# Reshaping a nanobody interface against a FAS1-like dehydratase domain

The target is a FAS1-like dehydratase domain-containing protein from Bacillaceae.

Target sequence: MIDKKWIGAKTDWIPITVTSKQIEQFCQTIDEKNPLYLDKHAAKKAGYEDILLPPTYPILFWQRLKIPWLIGDFTMIQSEQSFSYKQTLIANKRYHCQIDLKKLRTRGKQQFIVHRLSIVDKDKLAATSDTTMVLRYTEE

Starting nanobody, numbered sequentially along the chain: QVQLQESGGGLVQAGGSLRLSCAVSGIPFWKSVFYWYRQAPGKQRELVAIIFPFGLKFYADSAKGRFTISRDNTKNTVYLQMDNLKPEDTAVYYCNAFLDETNYWGQGTQVTVSS

Computed backbone of the complex, before any changes:
């Protein structure tokens, strides 16, 4: 189980750059056809420096982060996400991201948890994503 | 050493249903992306469905409305529920896990839909 001492803990910030090729591959696999994600000329005509990240792309950033409190044998029995954007994310731009443990409530062999993924452009917040999850522990 | 083991394939009549299972071990299941692909004889492998961490799903046009991908984090298992099966759904179905820019493949399970 996650110890309550971890409430308010944060991962290291990691650099994140998503290439236009990665975005194109993501869009092809999910059958996304919006030219803002696929055509640099269309994105530039719309006022962006490069193609956009699809709004759900930051789900994959979880794979890149080391989360020291989210370890051991658990089962995620329920989860839900929300996203909030202050600026649009674009290809080939260097961002940094971090996850923090916002809320933790223990009820028997289950923990109710809120994590926040934060994405920054230098010193400015670009986006956040809150992930609510329920973890079950079998023999702890 | 990641292992993906598909099961639940077989012979079924057109209009019938099957549920495929993919048992996963050796990988952090909760943050992995899972895919179902299929390959018919003489054809290229094609995407059927995707399930992302935290429940986001995608279906190829050929699967929409008939197939449902799901994940059971209690059993580290991914499912493909296939309903209203057609002869053109006949293929070997493959489970794939994507984590950290690496794809891991199962061995596949045969689905045969007779008319």
């Amino acid at each position: 189980m996650i110890d309550k001492k971890w409430i308010g803990a944060k991962t290291d910030w990691i650099p994140i750059t998503v290439t236009s090729k990665q975005i194109e591959q993501f869009c092809q696999t999910i059958d996304e056809k919006n030219p803002l994600y696929l055509d640099k000329h269309a994105a530039k005509k719309a006022g962006y420096e490069d193609i956009l990240l699809p709004p759900t792309y930051p789900i994959l950033f979880w794979q890149r982060l080391k989360i020291p409190w989210l370890i051991g044998d658990f089962t995620m029995i329920q989860s839900e996400q929300s996203f909030s954007y202050k600026q649009t994310l674009i290809a080939n731009k260097r961002y940094h991201c971090q996850i923090d443990l916002k809320k933790l409530r223990t009820r028997g062999k289950q923990q109710f948890i809120v994590h926040r993924l934060s994405i920054v452009d230098k010193d400015k917040l670009a986006a956040t994503s809150d992930t609510t999850m329920v973890l079950r522990y079998t023999e702890e | 050493q990641v292992q993906l083991q598909e099961s639940g394939g077989g012979l079924v009549q057109a209009g019938g249903s099957l549920r495929l299972s993919c048992a996963v071990s050796g990988i952090p299941f909760w943050k992995s992306v899972f895919y179902w692909y299929r390959q018919a004889p003489g054809k290229q492998r094609e995407l059927v469905a995707i399930i992302f961490p935290f429940g986001l799903k995608f279906y190829a046009d050929s699967a929409k409305g008939r197939f449902t991908i799901s994940r059971d984090n209690t059993k580290n298992t991914v499912y493909l529920q296939m309903d209203n099966l057609k002869p053109e759904d006949t293929a070997v179905y493959y489970c794939n896990a994507f984590l950290d820019e690496t794809n891991y493949w199962g061995q596949g399970t045969q689905v045969t839909v007779s008319s």

All structures and binding outcomes described here are computed predictions, and none comes from an assay.

## CDR2 and CDR3 along the target's helices and strands

The first mutant changes the nanobody's phenylalanine 58 to tyrosine and glutamate 101 to histidine. Predicted binding is weaker than for the starting design, which remains the running best. In CDR2, either ring at position 58 rests against target Ile30. In CDR3, His101 forms a hydrogen bond to target Gln22, which the glutamate only grazes. These contacts do not explain the decline.

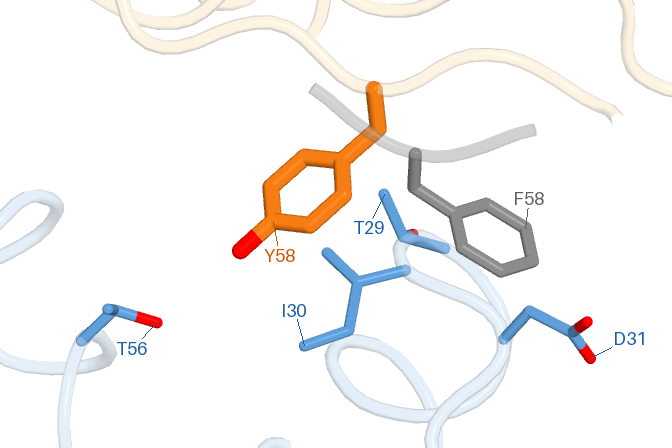
Phenylalanine 58 to tyrosine near target Thr29, Ile30, Asp31 and Thr56, with the old side chain gray, the new one orange and target residues blue. Dashes in these pictures mark polar contacts in a single prediction; the text follows the consensus of the predictions, so the two can differ.

Next come phenylalanine 52 to tyrosine, phenylalanine 54 to leucine and aspartate 100 to tyrosine. Predicted binding is far weaker. In the running best, binder Phe52 lies against target Phe26, Ile30 and Leu60, while binder Phe54 nestles among target Trp62, Met76, Ser79, Gln81, Thr131 and Met133. The backbone of binder Asp100 hydrogen bonds to target Gln63. The mutant cannot be placed reliably, so disrupted packing around the two rings is only a plausible cause.

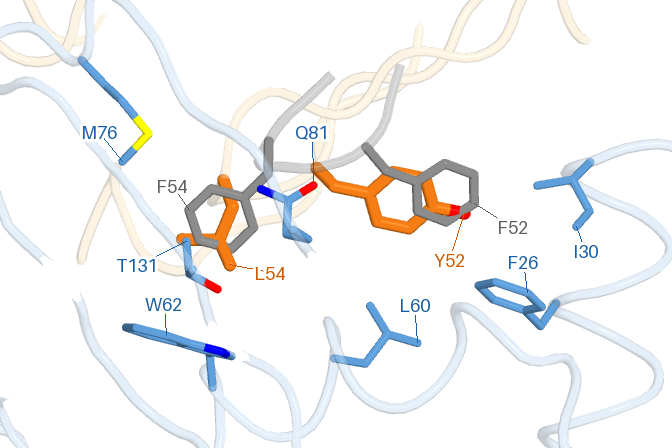
Phenylalanine 52 to tyrosine and phenylalanine 54 to leucine, with target residues including Phe26, Ile30, Trp62 and Met76.

Changing phenylalanine 54 to methionine, phenylalanine 98 to leucine and leucine 99 to phenylalanine greatly reduces predicted binding. Met54 still meets target Trp62, Met76 and Thr131 and adds a backbone hydrogen bond to Ser79, but no longer reaches Gln81 or Met133. Leu98 keeps the backbone bond to target Gln63, while Phe99 loses most of the leucine's contact with that residue. Binder Trp30, Pro53 and Asp100 also lose contacts, suggesting a broad loosening of the interface.

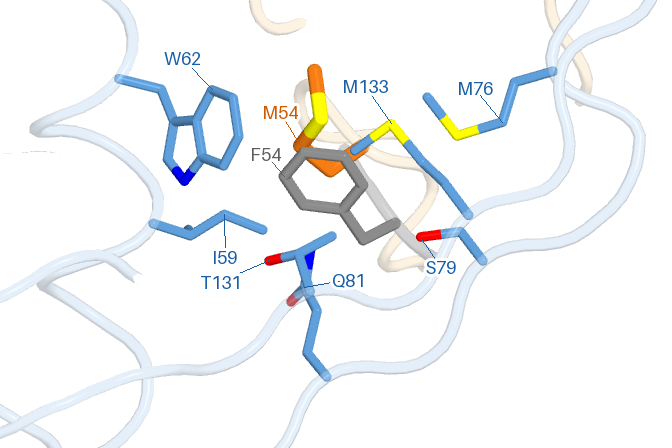
Phenylalanine 54 to methionine among target residues including Trp62, Met76, Ser79, Gln81, Thr131 and Met133.

## The loops around target Gln63 and Ile30

With lysine 31 to leucine in CDR1 and aspartate 100 to arginine in CDR3, predicted binding is stronger, and this mutant becomes the running best. Both positions keep their backbone hydrogen bonds to target Gln63. Leu31 adds packing against target Trp62 and Gln63, while Arg100 lies along Gln63 and bonds to its backbone. Leucine probably suits the tryptophan's nonpolar surface better than lysine does, and arginine can donate hydrogen bonds at a long reach. Either replacement could account for the gain.

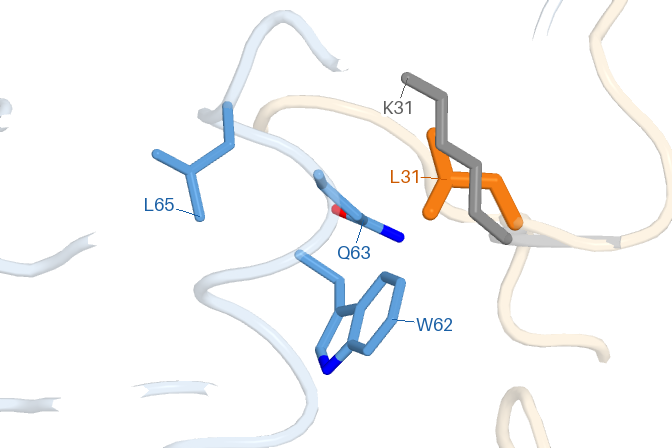
Lysine 31 to leucine beside target Trp62, Gln63 and Leu65.

The following mutant takes phenylalanine 58 to isoleucine and leucine 99 to threonine, and predicted binding is reduced. Ile58 still contacts target Ile30, but the shorter Thr99 hardly reaches target Gln63. Binder Arg100 also stops packing against Gln63, and binder Phe52 parts from target Leu60. The lost packing may outweigh any benefit from separating two negative charges, binder Asp61 and target Asp31.

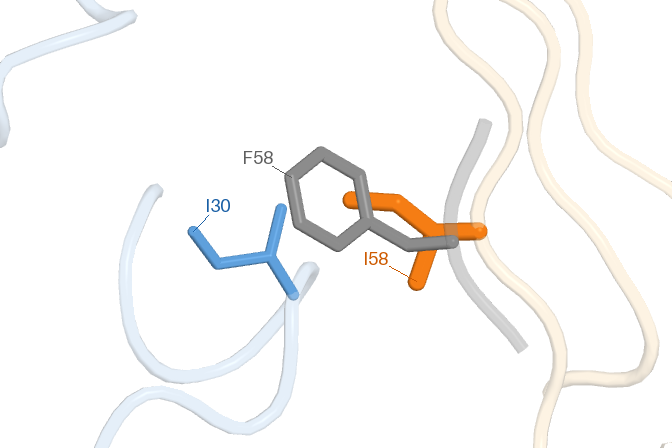
Phenylalanine 58 to isoleucine next to target Ile30.

Valine 33 to threonine, paired with phenylalanine 98 to tyrosine, makes predicted binding much weaker. In the running best, Val33 of CDR1 sits at the fringe of target Leu60 and Gln63, and the Phe98 backbone bonds to Gln63. Each replacement introduces a hydroxyl group, which can be costly to bury without a partner. No dependable model of the complex emerges to check that idea.

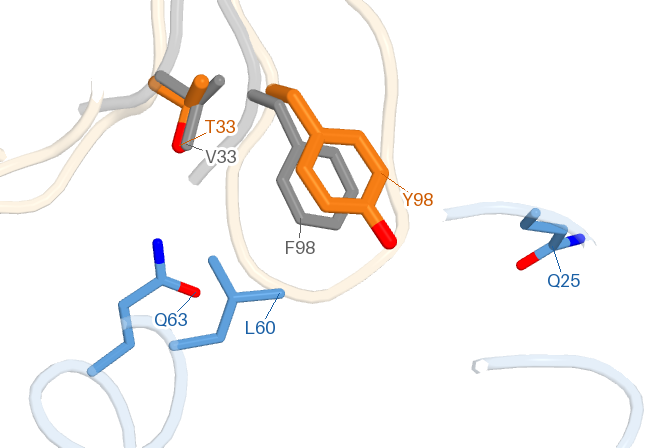
Valine 33 to threonine and phenylalanine 98 to tyrosine, with target Gln25, Leu60 and Gln63.

Within CDR2, glycine 55 to serine and phenylalanine 58 to valine together reduce predicted binding. Serine, like glycine, only brushes target Ser79. Val58 retains little of the ring's contact with target Ile30, and binder Phe52 loses target Leu60. Valine may be too short here, although giving up glycine's backbone freedom could also matter.

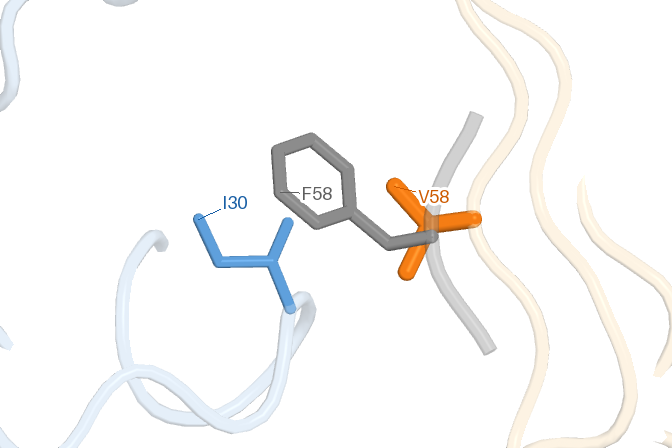
Phenylalanine 58 to valine beside target Ile30.

After isoleucine 50 to leucine and phenylalanine 98 to leucine, predicted binding is essentially unchanged, so the running best is retained. Ile50 in CDR2 touches both target Thr29 and Ile30, whereas Leu50 keeps only Thr29. Position 98 bonds to target Gln63 through its backbone, which leucine can do without an aromatic ring.

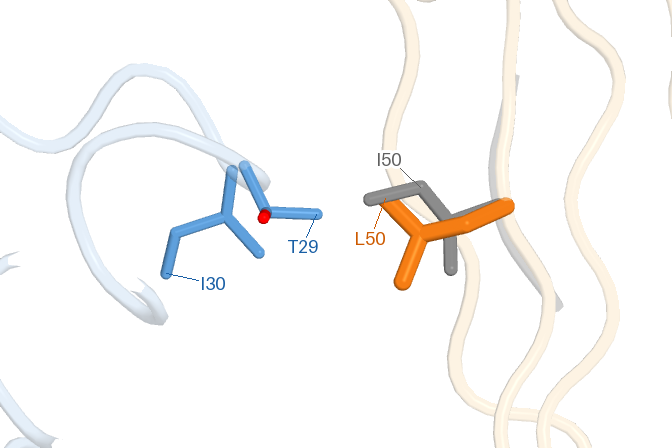
Isoleucine 50 to leucine near target Thr29 and Ile30.

Another mutant combines serine 32 to asparagine, phenylalanine 98 to leucine and leucine 99 to alanine. Predicted binding is sharply reduced, and the nanobody's position becomes uncertain. All three original residues meet target Gln63: Ser32 lightly, Phe98 through its backbone and Leu99 by packing. Because Leu98 is tolerated in the previous mutant, suspicion falls on the bulkier Asn32 in CDR1 or the truncated Ala99.

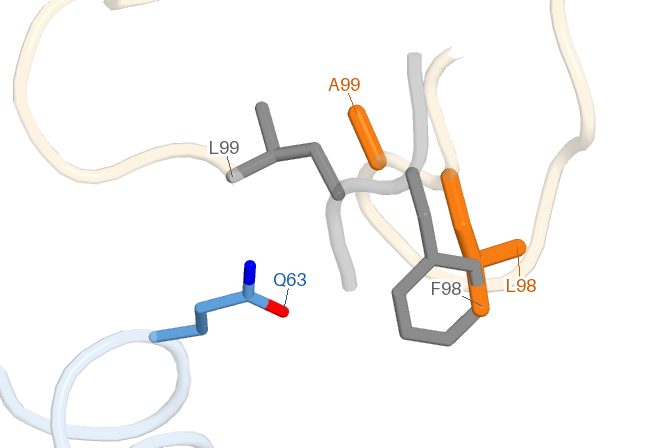
Phenylalanine 98 to leucine and leucine 99 to alanine near target Gln63, overlaid on the running best's pose.

## The CDR2 face, from position 52 to 58

Proline 53 to tyrosine with leucine 56 to phenylalanine gives weaker predicted binding. Pro53 rests on target Ile59, and Tyr53 keeps that contact, bonds to the Ile59 backbone and extends to target Trp62 and Gln63. Binder Phe56 retains Ile59 but loses the leucine's contact with target Thr56. The added contacts evidently do not compensate, perhaps because proline helps hold the loop in shape.

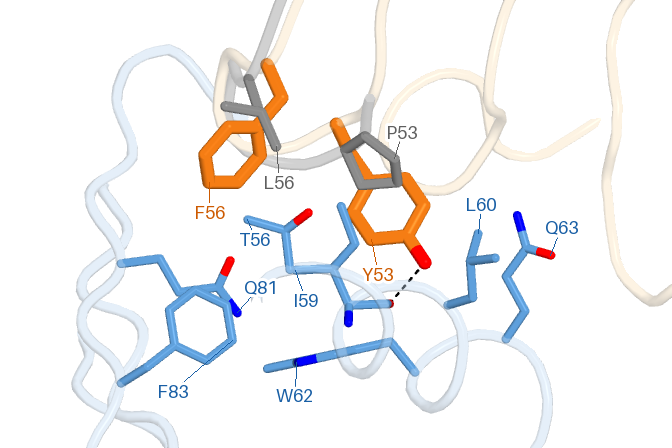
Proline 53 to tyrosine and leucine 56 to phenylalanine, with target residues including Thr56, Ile59, Trp62 and Gln63.

The next pair is phenylalanine 58 to methionine and asparagine 103 to histidine. Predicted binding is improved, and both replacements join the running best. Met58 keeps the contact with target Ile30, and His103 in CDR3 just reaches target Thr29, where asparagine has no lasting contact.

The larger shifts occur elsewhere. Binder Tyr35 gains a hydrogen bond to target Thr29, and binder Leu47 and Phe98 settle against target Ile30 and Leu60, respectively. Binder Asp61 moves clear of target Asp31, though binder Ile50 loses Thr29 and Phe52 loses Leu60. Flexible methionine may let the surfaces fit differently, but its effect cannot be separated from the histidine's.

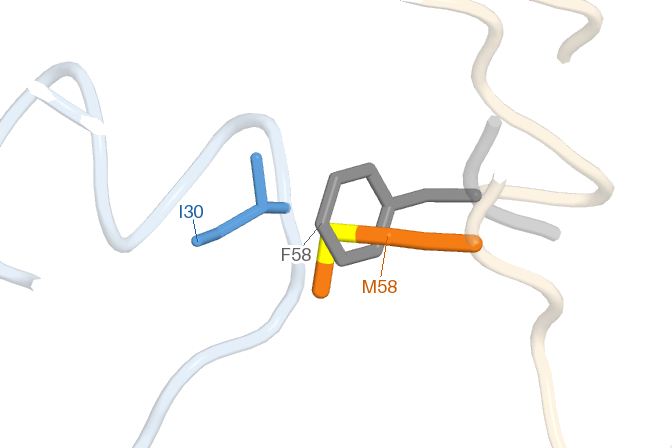
Phenylalanine 58 to methionine alongside target Ile30.

Taking phenylalanine 54 to serine and leucine 56 to asparagine leaves predicted binding far weaker. In the running best, Phe54 occupies the site around target Trp62, Met76 and Met133, and Leu56 leans on target Thr56. The mutant has no trustworthy bound structure, but small polar side chains would be expected to cover these surfaces poorly.

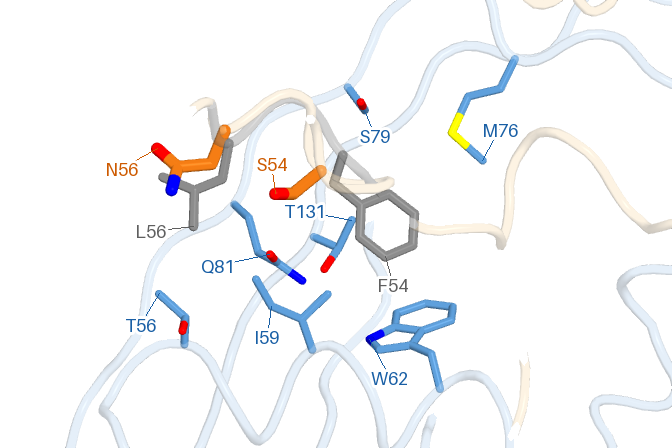
Phenylalanine 54 to serine and leucine 56 to asparagine, superimposed on the running best's pose near target Thr56, Ile59, Trp62 and Met76.

For phenylalanine 52 to proline with phenylalanine 54 to glycine, predicted binding is greatly reduced. By this stage, binder Phe52 lies against target Phe26 and Ile59. The replacements remove both that ring and the one beside target Trp62 and Met76, and no clear binding arrangement is found. Proline and glycine may also alter the loop's backbone.

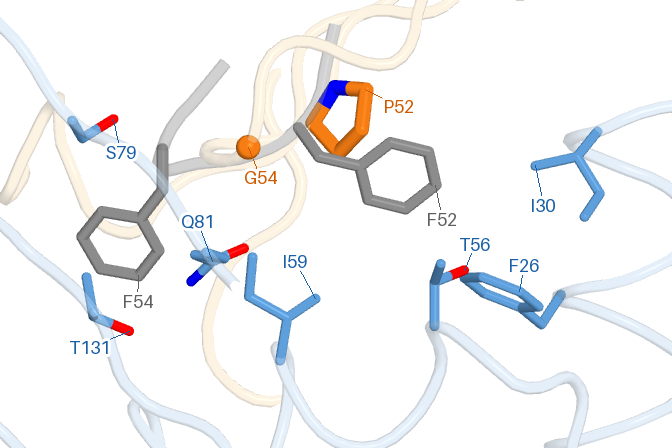
Phenylalanine 52 to proline and phenylalanine 54 to glycine, with target residues including Phe26, Ile59, Ser79 and Gln81.

At the same positions, phenylalanine 52 to isoleucine and phenylalanine 54 to serine make predicted binding much weaker. The new contacts cannot be modelled with confidence. Isoleucine still offers a nonpolar partner for target Phe26 and Ile59, but that appears insufficient when serine replaces the ring beside target Met76.

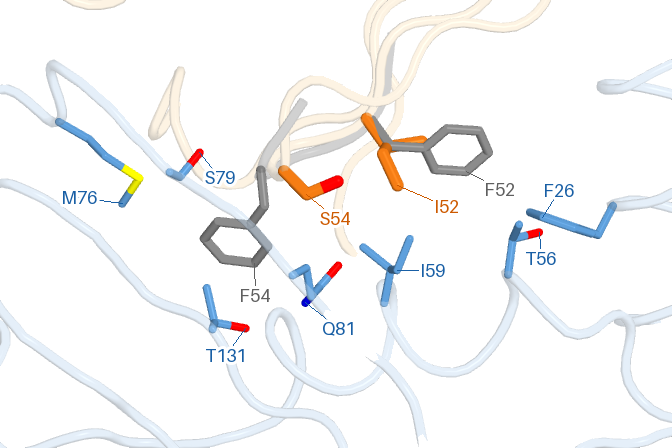
Phenylalanine 52 to isoleucine and phenylalanine 54 to serine, placed on the running best's pose near target Phe26, Ile59, Met76 and Gln81.

## Around target Leu60, Gln63 and Thr29

A mutant carrying valine 33 to aspartate and phenylalanine 98 to methionine has far weaker predicted binding. Asp33 turns valine's glancing contact with target Gln63 into a hydrogen bond. Met98, however, loses both the packing against target Leu60 and the backbone bond to Gln63. Binder Tyr35 loses its bond to target Thr29, and binder Pro53 leaves target Ile59. Placing a charge near the nonpolar Leu60 may add to the cost.

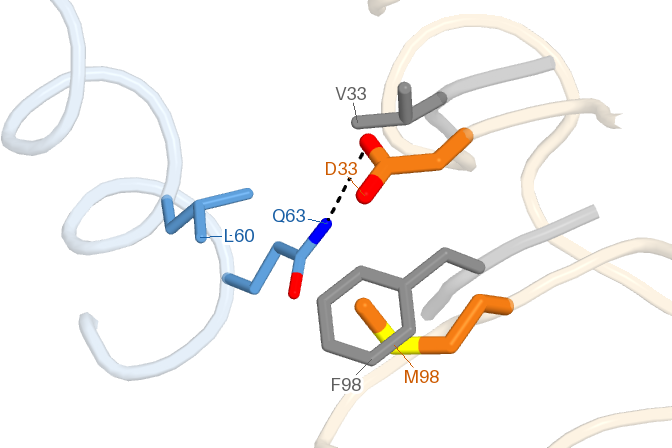
Valine 33 to aspartate and phenylalanine 98 to methionine beside target Leu60 and Gln63.

Isoleucine 50 to leucine, leucine 56 to isoleucine and phenylalanine 98 to leucine come next. Predicted binding is stronger, and all three are carried forward. Leu50 keeps target Ile30, and Leu98 preserves both the packing against target Leu60 and the backbone bond to Gln63. Position 56 shifts from target Thr56 to Phe83, a good nonpolar partner for isoleucine, while binder Phe52 picks up Thr56. The earlier neutral result for Leu50 with Leu98 points toward Ile56, but the running best has changed since then, so the credit is tentative.

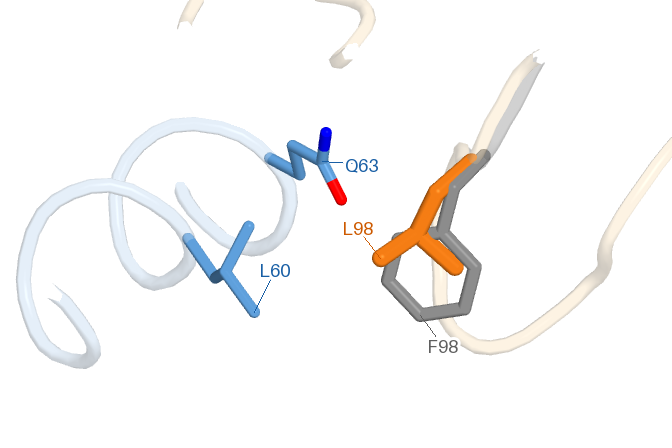
Phenylalanine 98 to leucine next to target Leu60 and Gln63.

With tyrosine 35 to serine and arginine 100 to threonine, predicted binding is reduced. Tyr35 in CDR1 both lies against target Thr29 and hydrogen bonds to it, whereas serine seems too short to do either. Thr100 keeps its packing and its own backbone bond with target Gln63, but lacks arginine's bond to the Gln63 backbone. Binder Met58 gains target Thr56, while binder Leu98 loses target Leu60. Either replacement could be responsible.

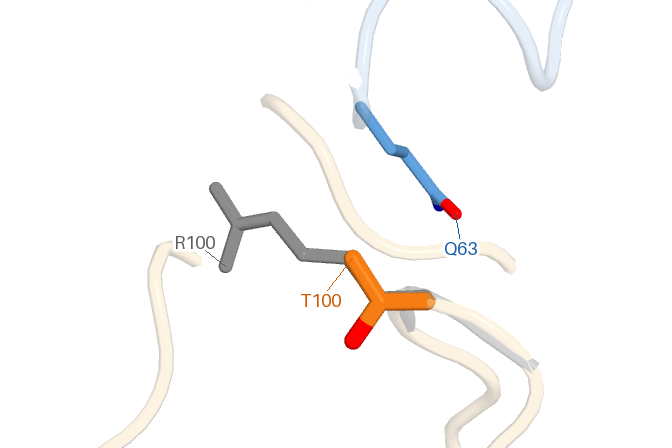
Arginine 100 to threonine beside target Gln63.

## The whole interface

The best design overall carries Leu31, Leu50, Ile56, Met58, Leu98, Arg100 and His103. Its predicted binding is far stronger than the starting nanobody's, and its interface is modelled with confidence.

Final sequence: QVQLQESGGGLVQAGGSLRLSCAVSGIPFWLSVFYWYRQAPGKQRELVALIFPFGIKMYADSAKGRFTISRDNTKNTVYLQMDNLKPEDTAVYYCNALLRETHYWGQGTQVTVSS

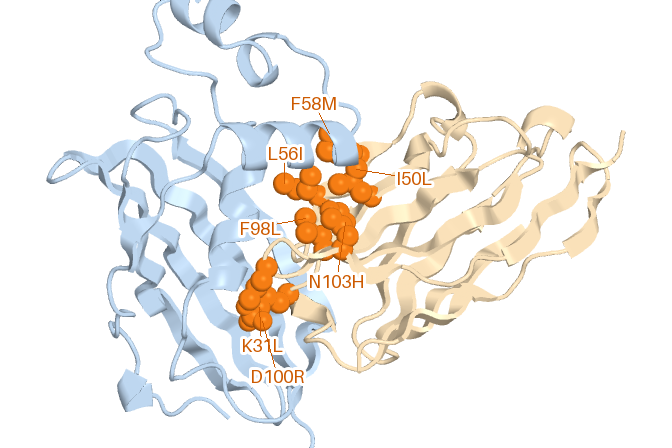
The final complex, with the target pale blue, the nanobody pale orange and side chains that differ from the start as orange spheres.

Because replacements always come in groups, preferences at single positions are inferences. The predictions favor a largely nonpolar CDR2. Binder Phe54 spans target Trp62 and the neighboring strands, binder Phe52 covers target Phe26, Thr56 and Ile59, and binder Pro53 sits between the two rings. Aliphatic side chains complete this face, with binder Ile56 against target Phe83, and binder Leu50 and the flexible Met58 against target Ile30.

Around target Trp62 and Gln63, the predictions favor packing combined with hydrogen bonds involving the backbone. Binder Trp30 and Leu31 cover Trp62, while Leu31, Leu98, Leu99 and the long Arg100 surround Gln63. Binder position 98 can reach target Leu60 with either leucine or phenylalanine. At target Thr29, the favored partner is binder Tyr35, which offers both a ring and a hydroxyl group.

The predictions disfavor every mutant that gives up Phe52, Phe54 or Leu99, makes position 33 polar, or puts a short branched side chain at position 58. They also argue against trading established packing for a new hydrogen bond: the mutants carrying Asp33, Tyr53 and Met54 each gain such a bond, yet all have weaker predicted binding.